Substitutions in a nanobody against VapC45

The site on the bacterial VapC45 PIN-like domain-containing protein mixes hydrophobic side chains, charged groups and exposed backbone. A binder has to displace water from this surface while leaving the polar groups with partners. The binder here is a 125-residue nanobody, and numbering runs sequentially along each chain rather than by an antibody scheme. Structures and binding changes alike come from computational predictions of the interface, and none is measured.

Target sequence: MKLLVDNNLAPRLGRGLGALFDGIHEVVHIKDKFGTGSLPDEAWIEALGKEGGWCVLSADRRIAAKKPSRDLFLRSNLIGFFPLPAVTRLPLTSLTARILYLWPVLETTAGAMDRGCFEVGIKGNRLRPIA

Starting nanobody: EVQLVESGGGLVQPGGSLRLSCAASGVDPDYSSMGWFRQAPGKGREFVATHKRSGDGSRTNYADSVKGRFTISRDNAGNSVYLQMNSLRAEDTAVYYCLFADEIAAFREEEYLYWGQGTQVTVSS

A model of the two together, with the target as the first chain:
Amino acid sequence: MKLLVDNNLAPRLGRGLGALFDGIHEVVHIKDKFGTGSLPDEAWIEALGKEGGWCVLSADRRIAAKKPSRDLFLRSNLIGFFPLPAVTRLPLTSLTARILYLWPVLETTAGAMDRGCFEVGIKGNRLRPIA
Amino acid sequence: EVQLVESGGGLVQPGGSLRLSCAASGVDPDYSSMGWFRQAPGKGREFVATHKRSGDGSRTNYADSVKGRFTISRDNAGNSVYLQMNSLRAEDTAVYYCLFADEIAAFREEEYLYWGQGTQVTVSS
Repeated sequence: MKLLVDNNLAPRLGRGLGALFDGIHEVVHIKDKFGTGSLPDEAWIEALGKEGGWCVLSADRRIAAKKPSRDLFLRSNLIGFFPLPAVTRLPLTSLTARILYLWPVLETTAGAMDRGCFEVGIKGNRLRPIA
Repeated sequence: EVQLVESGGGLVQPGGSLRLSCAASGVDPDYSSMGWFRQAPGKGREFVATHKRSGDGSRTNYADSVKGRFTISRDNAGNSVYLQMNSLRAEDTAVYYCLFADEIAAFREEEYLYWGQGTQVTVSS
């Protein structure tokens, strides 16, 4: 799995997961991949779409909720994982633990789907599709 | 009601071959993926292969650990998927699960993943 961690999540989350999964999965923070976190959404979405095979972890659920950004995201063949505020407000250790607990279902979705938007909740072992 | 029926598992020696089959019913196969995940004892479920179908096209994806040894195929109707497993190794021992993933259902915010019951593959000398 290739996972981009958006700028609205801590760089240490992306770097920590990247180190943990080195040689198995590619996990990178947007600042480390592009040298900046100040890219317009359209720019990094289209760049990932041209590379192919990317998933995105982002706290900005408006990407999935607003039709122009949702349509661009989906036609770029991206899979988005969008933590709820209850998850994004967790301490880094608990947020990381939640993502690791769900990792099997993140992988399943990444392997099985071409595109989609999915909500990450505070409980359970499933994702809620939102697009 | 979606139902997945798997077959073809068994016991085989290292270097041997098996062919897994999965038939889906109660599905629209367009804009869908069918494929295989596996779970070894004491491990998490891991991706093996998928056949994705959309419009005029299809795509296959493989885990790096099985590339060149496993081949996924899907019938013309798209309701059945097959996994040809060649050059089997001890590390391929697992329960293999058929998966159906419905892209339209996901877009509608509905259940989008369906699993078979699993079929045991054992590679042992």

Step 1 is E103D+Y112R, both in the binder's CDR3. The starting nanobody, which is the first working design, has no reliable placement on the target, so neither old residue has assignable contacts. Relative to it, the pair seems to disfavor complex formation. The variant, with a shorter acid and a cation in place of an aromatic ring, cannot be placed either, so contacts offer no explanation.

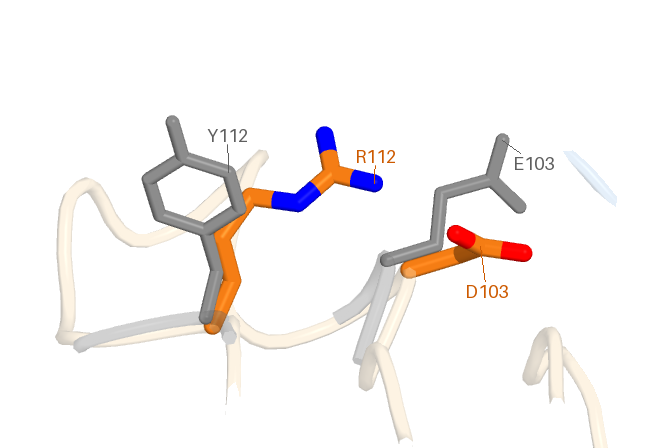
E103D+Y112R, with the old binder laid onto the new pose and old side chains gray, new ones orange; target residues, blue in these close-ups, are too distant to appear. These views use one predicted model apiece and draw its polar contacts as dashes; the text counts only contacts that most of the models share.

Step 2 is K52E+A106N+Y112V, reversing a CDR2 charge and changing two CDR3 residues, all without known partners. The change seems to hurt predicted binding. The pose remains uncertain, and the three effects cannot be separated.

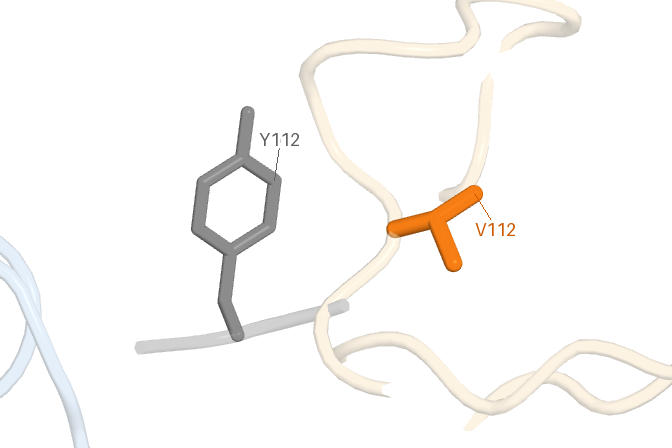
Y112V, with the old binder laid onto the new pose and no target residue near enough to draw.

Step 3 is E103G+E109D, removing one CDR3 acid and shortening another, neither with defined contacts. With these substitutions, the modelled complex seems more loosely bound. There is again no dependable interface to interpret.

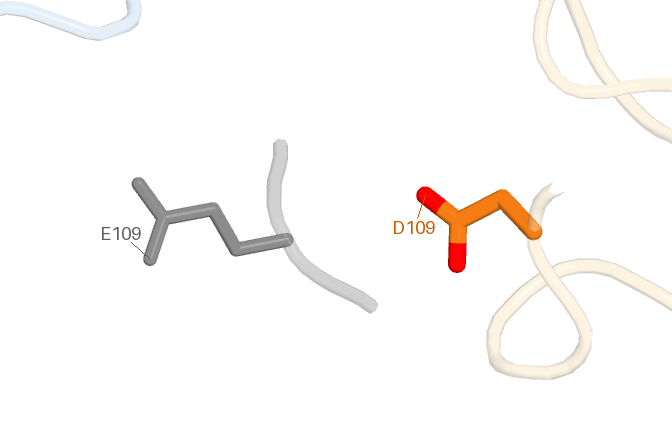
E109D, with the old binder overlaid on the new pose and no target residue in range.

Step 4 is S33D+T50R+E111D, one substitution in each CDR of the still unplaced starting nanobody. Against the working design, the prediction comes out worse. Adding two charges and shortening an acid yields no settled pose, and the starting sequence stays.

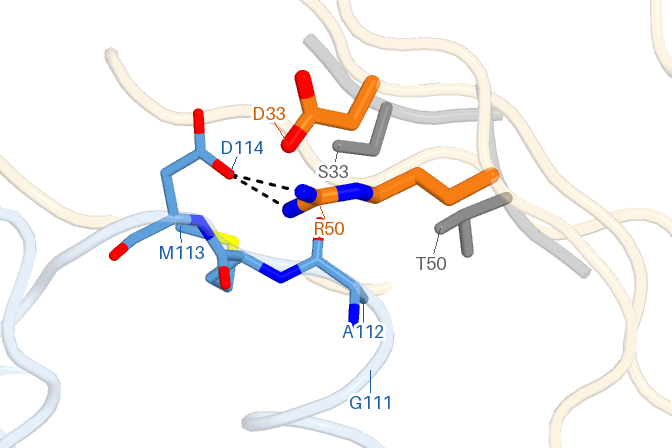
T50R and S33D beside target G111, A112, M113 and D114.

Step 5 is F107Y+E109G, adding a hydroxyl to one CDR3 residue and removing the side chain of another. Neither has established contacts beforehand. The model suggests that the pair greatly enhances recognition of the target, and it becomes the working design.

The nanobody now has a credible pose. Its Y107 hydrogen-bonds through the backbone to target R70 and rests against L74, while G109 only grazes target P129, I130 and A131. Glycine may let the loop approach the target's C-terminus, or adopt a turn that other residues resist. The substitutions arrive together, so neither takes sole credit.

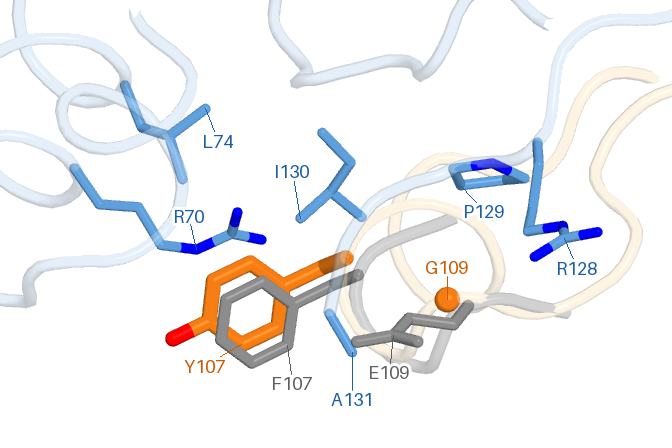
F107Y+E109G with target R70, L74 and R128 through A131.

Step 6 is A106F. The binder's alanine sits against target F118 and P129. As a result of the substitution, predicted affinity decreases sharply, and the defined pose is lost. Although those neighbors are hydrophobic, a methyl group probably fills the available space, leaving no room for a ring.

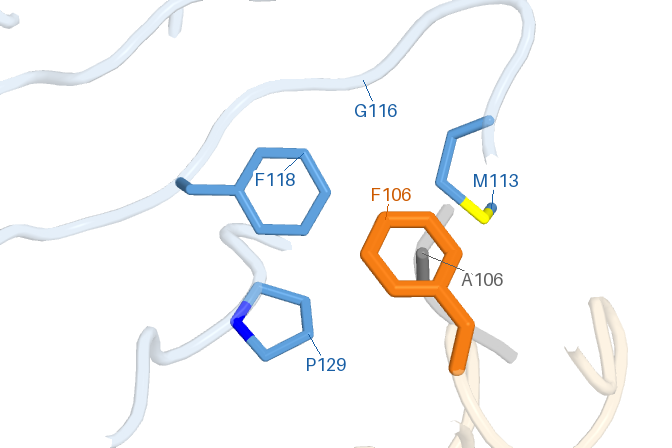
A106F among target M113, G116, F118 and P129.

Step 7 is E103V+G109M+Y112L. Binder E103 lies against target M113 and R115 and forms a salt bridge with R115, despite the nearby like charge of D114. Binder G109 skims the C-terminus, and Y112 hydrogen-bonds to target T109 while contacting T109, M113, F118 and P129. Relative to the working design, the set seems to strongly disfavor complex formation. No reliable pose remains. Losing the salt bridge, losing the phenol and crowding position 109 are all plausible causes.

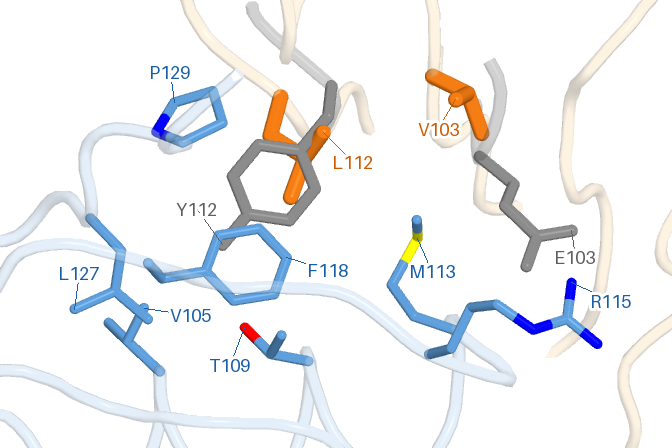
Y112L and E103V with target residues including T109, M113, R115, F118 and P129.

Step 8 is L99E, at the start of CDR3, where the leucine leans on target T108. The change seems to hurt predicted binding badly, and the placement becomes uncertain. Leucine can cover a threonine on a helix at little cost, whereas a carboxylate there would probably shed water without gaining a countercharge.

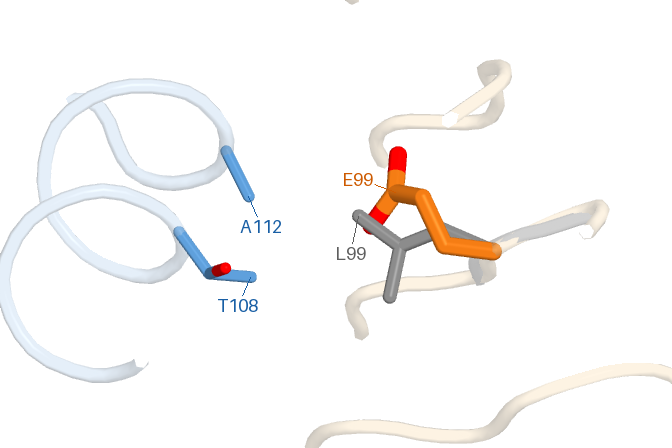
L99E near target T108 and A112.

Step 9 is S33W+L99N. In CDR1, S33 contacts target A112, while L99 covers target T108. With this pair, the modelled complex seems far more loosely bound. It has no trustworthy geometry. Tryptophan may be too large beside A112, and asparagine may repeat the problem of a polar group at 99.

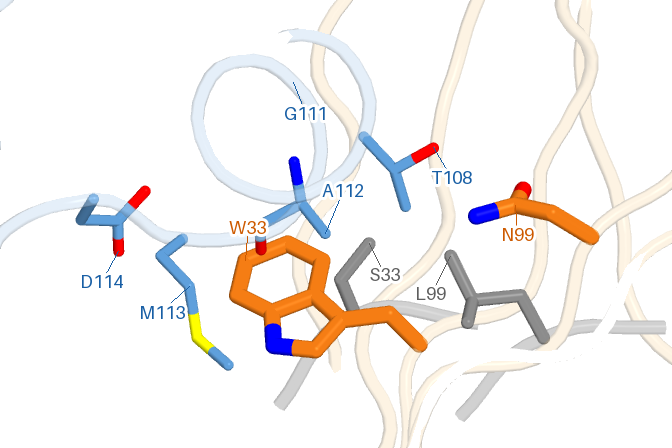
S33W+L99N with target T108 and G111 through D114.

Step 10 is K52Y+R59K+G109I. In CDR2, K52 just reaches target D114 and R59 forms a salt bridge with it; G109 brushes the target's last residues. Compared with the working design, the prediction is far worse, with no clear pose. Lysine keeps the charge at 59 but lacks arginine's hydrogen-bonding geometry, and isoleucine may crowd 109. The tyrosine's share is unknown.

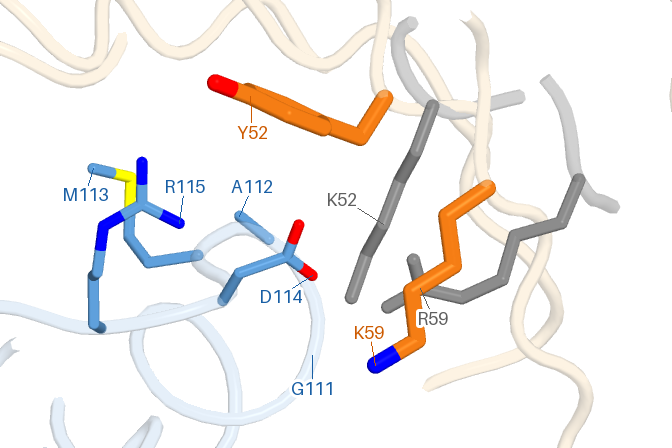
K52Y and R59K alongside target G111 through R115.

Step 11 is G109Y alone, replacing the glycine that lightly touches target P129, I130 and A131. The model suggests that it severely hinders recognition, and it no longer places the nanobody reliably. Sparse contacts evidently need not mean spare room: glycine's value may lie in its size or its backbone freedom.

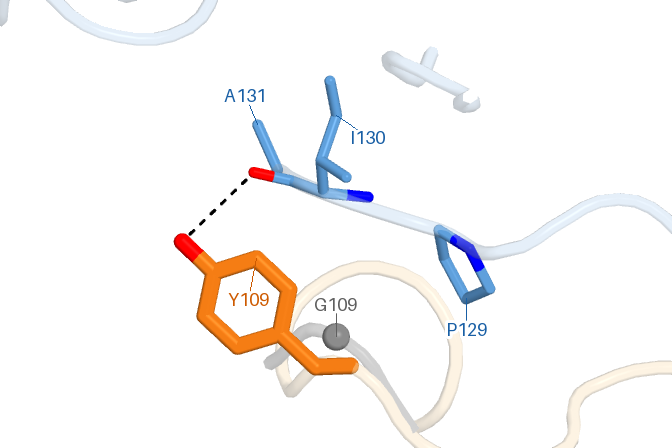
G109Y next to target P129, I130 and A131.

Step 12 is D28T+K52L+A105L. Neither D28 in CDR1 nor A105 in CDR3 has a consistent target contact, and K52 makes only glancing contact with target D114. As a result of these substitutions, predicted affinity increases, and all three are carried forward.

Binder L52 lightly touches target A112 and D114, while T28 and L105 still have no steady partner. Elsewhere, binder E103 gains a hydrogen bond to the target's D114 backbone, and Y107 now rests against target R70. The loops may be settling more closely, but the contacts do not show which substitution is responsible.

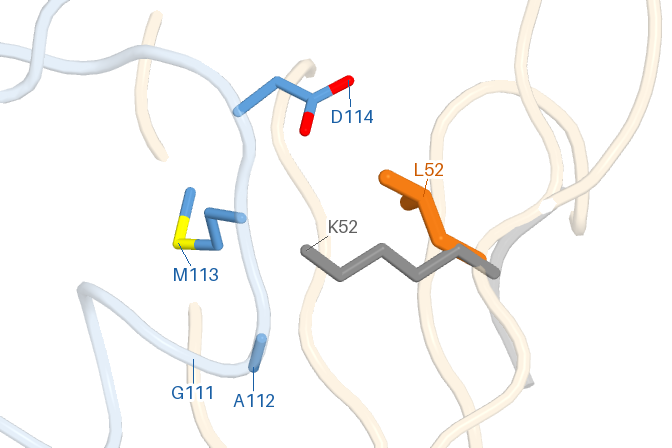
K52L facing target G111, A112, M113 and D114.

Step 13 is R59Y+L99M. Binder R59 pairs with target D114, and L99 lies against target T108. Relative to the working design, the pair seems to strongly disfavor complex formation, leaving the pose unresolved. Loss of the salt bridge is a likely cause, although flexible methionine may also be a poor stand-in for branched leucine.

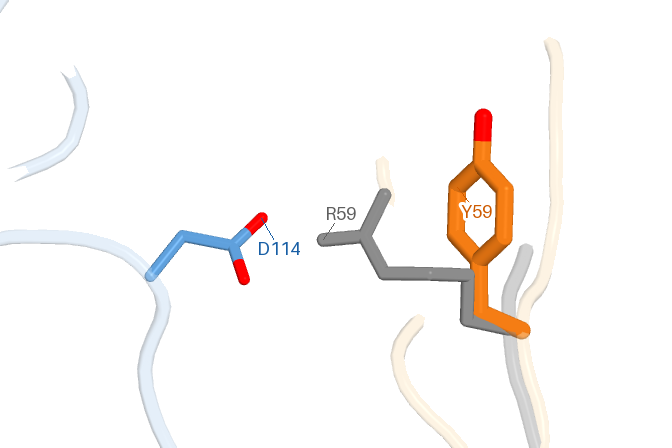
R59Y near target D114, with the variant laid onto the earlier design's pose.

Step 14 is S33G. The binder's serine contacts target A112 and now also hydrogen-bonds to its backbone. The change seems to help predicted binding, and it joins the working design.

G33 retains only slight contact with A112, but binder T50 gains a hydrogen bond to the target's G111 backbone and settles against G111 and A112. Removing the serine side chain probably lets this helix end move closer to CDR2. Giving up a hydrogen bond can pay when a neighbor then fits better.

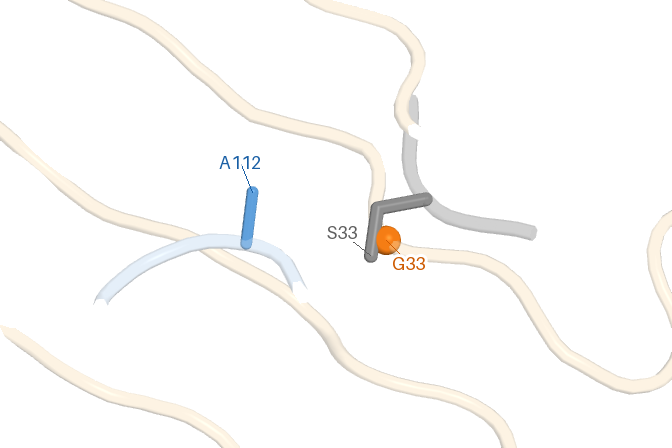
S33G beside target A112.

Step 15 is G109S, at a glycine that now skims target P129 and A131. Against the working design, the prediction is much worse, and the binding geometry becomes uncertain. Since small serine fails as tyrosine does, the position probably needs either a backbone conformation peculiar to glycine or a gap with no side chain in it.

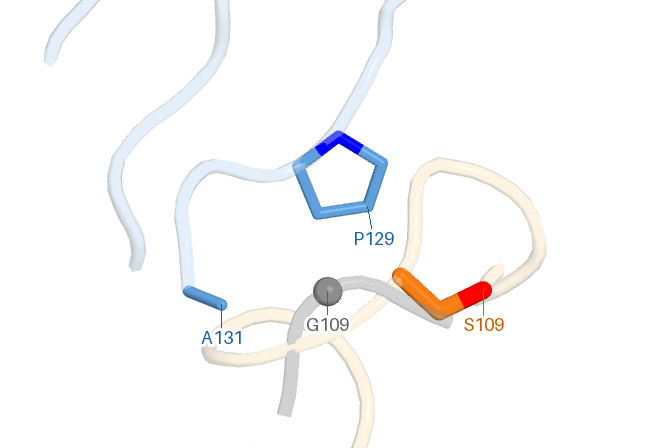
G109S near target P129 and A131, with the variant overlaid on the earlier design's pose.

Step 16 is Y31H+G33P+T50E. Binder Y31 grazes target R115, G33 grazes A112, and T50 contacts G111 and A112 with its hydrogen bond to the G111 backbone. With this set, the modelled complex seems much more loosely bound. No dependable pose emerges. Proline may distort CDR1, and glutamate may bury a charge against the helix end, though neither effect is isolated.

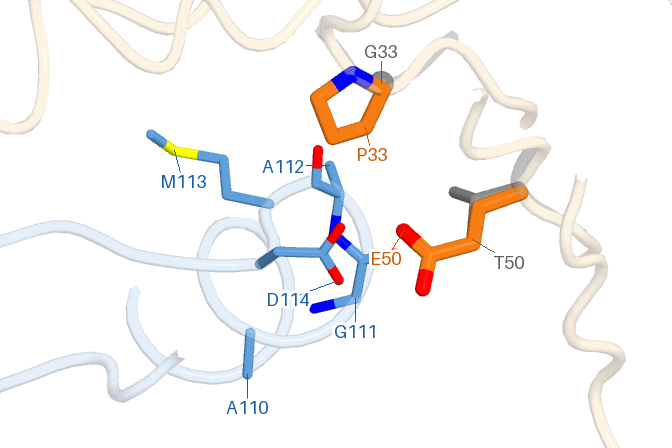
T50E and G33P near target A110 through D114, with the variant laid onto the earlier design's pose.

Step 17 is T50V+L52V+Y112M. Binder T50 hydrogen-bonds to target G111, L52 now lies along A112, M113 and D114, and Y112 hydrogen-bonds to T109 while covering M113, F118 and P129. The model suggests that recognition is essentially unaffected, and the working design stays as it is.

V50 and V52 both contact target A112. Binder M112 keeps target M113, F118 and P129 but loses T109, and binder L113 leaves target T108. In exchange, binder S54 hydrogen-bonds to target D114, and R59 to the backbone of G111 and M113. Retained hydrophobic cover and the new bonds may offset the two missing hydroxyls.

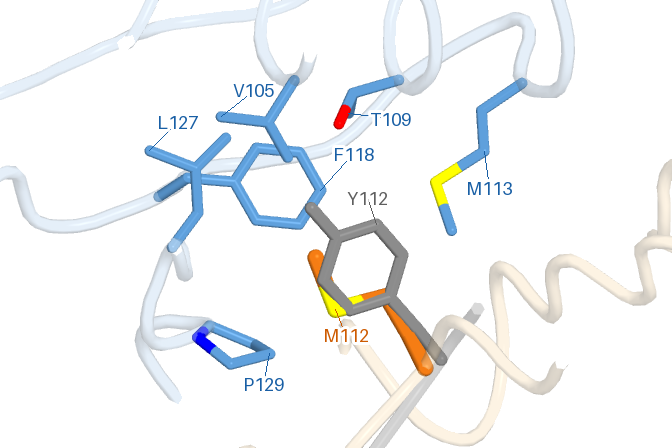
Y112M among target V105, T109, M113, F118, L127 and P129.

Step 18 is S54W+Y112K. In CDR2, S54 hydrogen-bonds to target R115, while Y112 spans target T109 and the adjoining hydrophobic patch. As a result of the pair, predicted affinity falls steeply, and the nanobody cannot be placed with confidence. Lysine probably brings an unpaired charge to that patch, and tryptophan replaces a small polar contact with considerable bulk. Either could account for the loss.

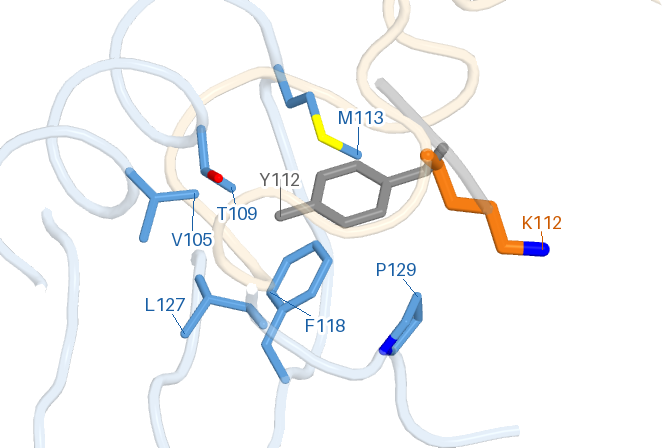
Y112K near target residues including T109, M113, F118 and P129, with the variant laid onto the earlier design's pose.

The best design overall is the working design from step 14, carrying D28T+S33G+K52L+A105L+F107Y+E109G. It is predicted to bind far better than the start, with a confidently modelled interface.

Final nanobody: EVQLVESGGGLVQPGGSLRLSCAASGVTPDYSGMGWFRQAPGKGREFVATHLRSGDGSRTNYADSVKGRFTISRDNAGNSVYLQMNSLRAEDTAVYYCLFADEILAYRGEEYLYWGQGTQVTVSS

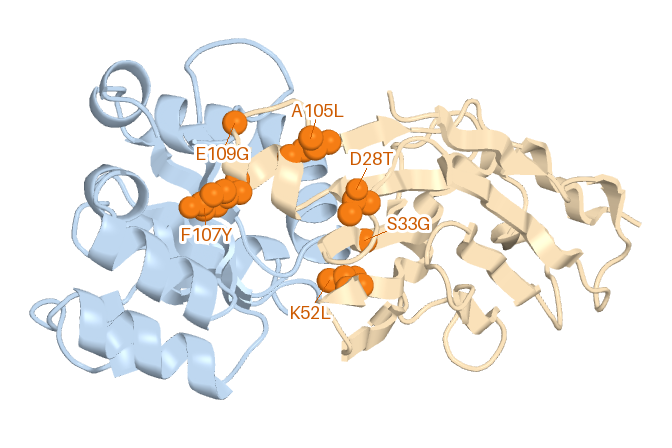
The whole final complex, with the target pale blue, the binder pale orange and side chains that differ from the start as orange spheres.

The predictions favor a binder that covers target M113, F118 and P129 with closely fitted, uncharged side chains. That means alanine at binder position 106 and tyrosine at 112, where methionine is tolerated in one combination. Target T108 is covered by binder L99 and L113, together with framework F37 and W115, and binder Y107 extends the interface to target R70 and L74.

Around these contacts, the favored design keeps complementary charges: binder R59 with target D114, E103 with R115, and E111 with R126. No single substitution tests these pairs. Along target G111 through R115, it places compact neutral residues, T50, L52 and S54, with valines at 50 and 52 tolerated alongside M112.

The predictions also favor glycine at binder positions 109 and 33. The clearest things to avoid are a side chain at 109, an aromatic ring at 106 and an acid at 99. Combined substitutions argue more tentatively against charge at 50 or 112, bulk or proline at 33, and replacing R59 or E103.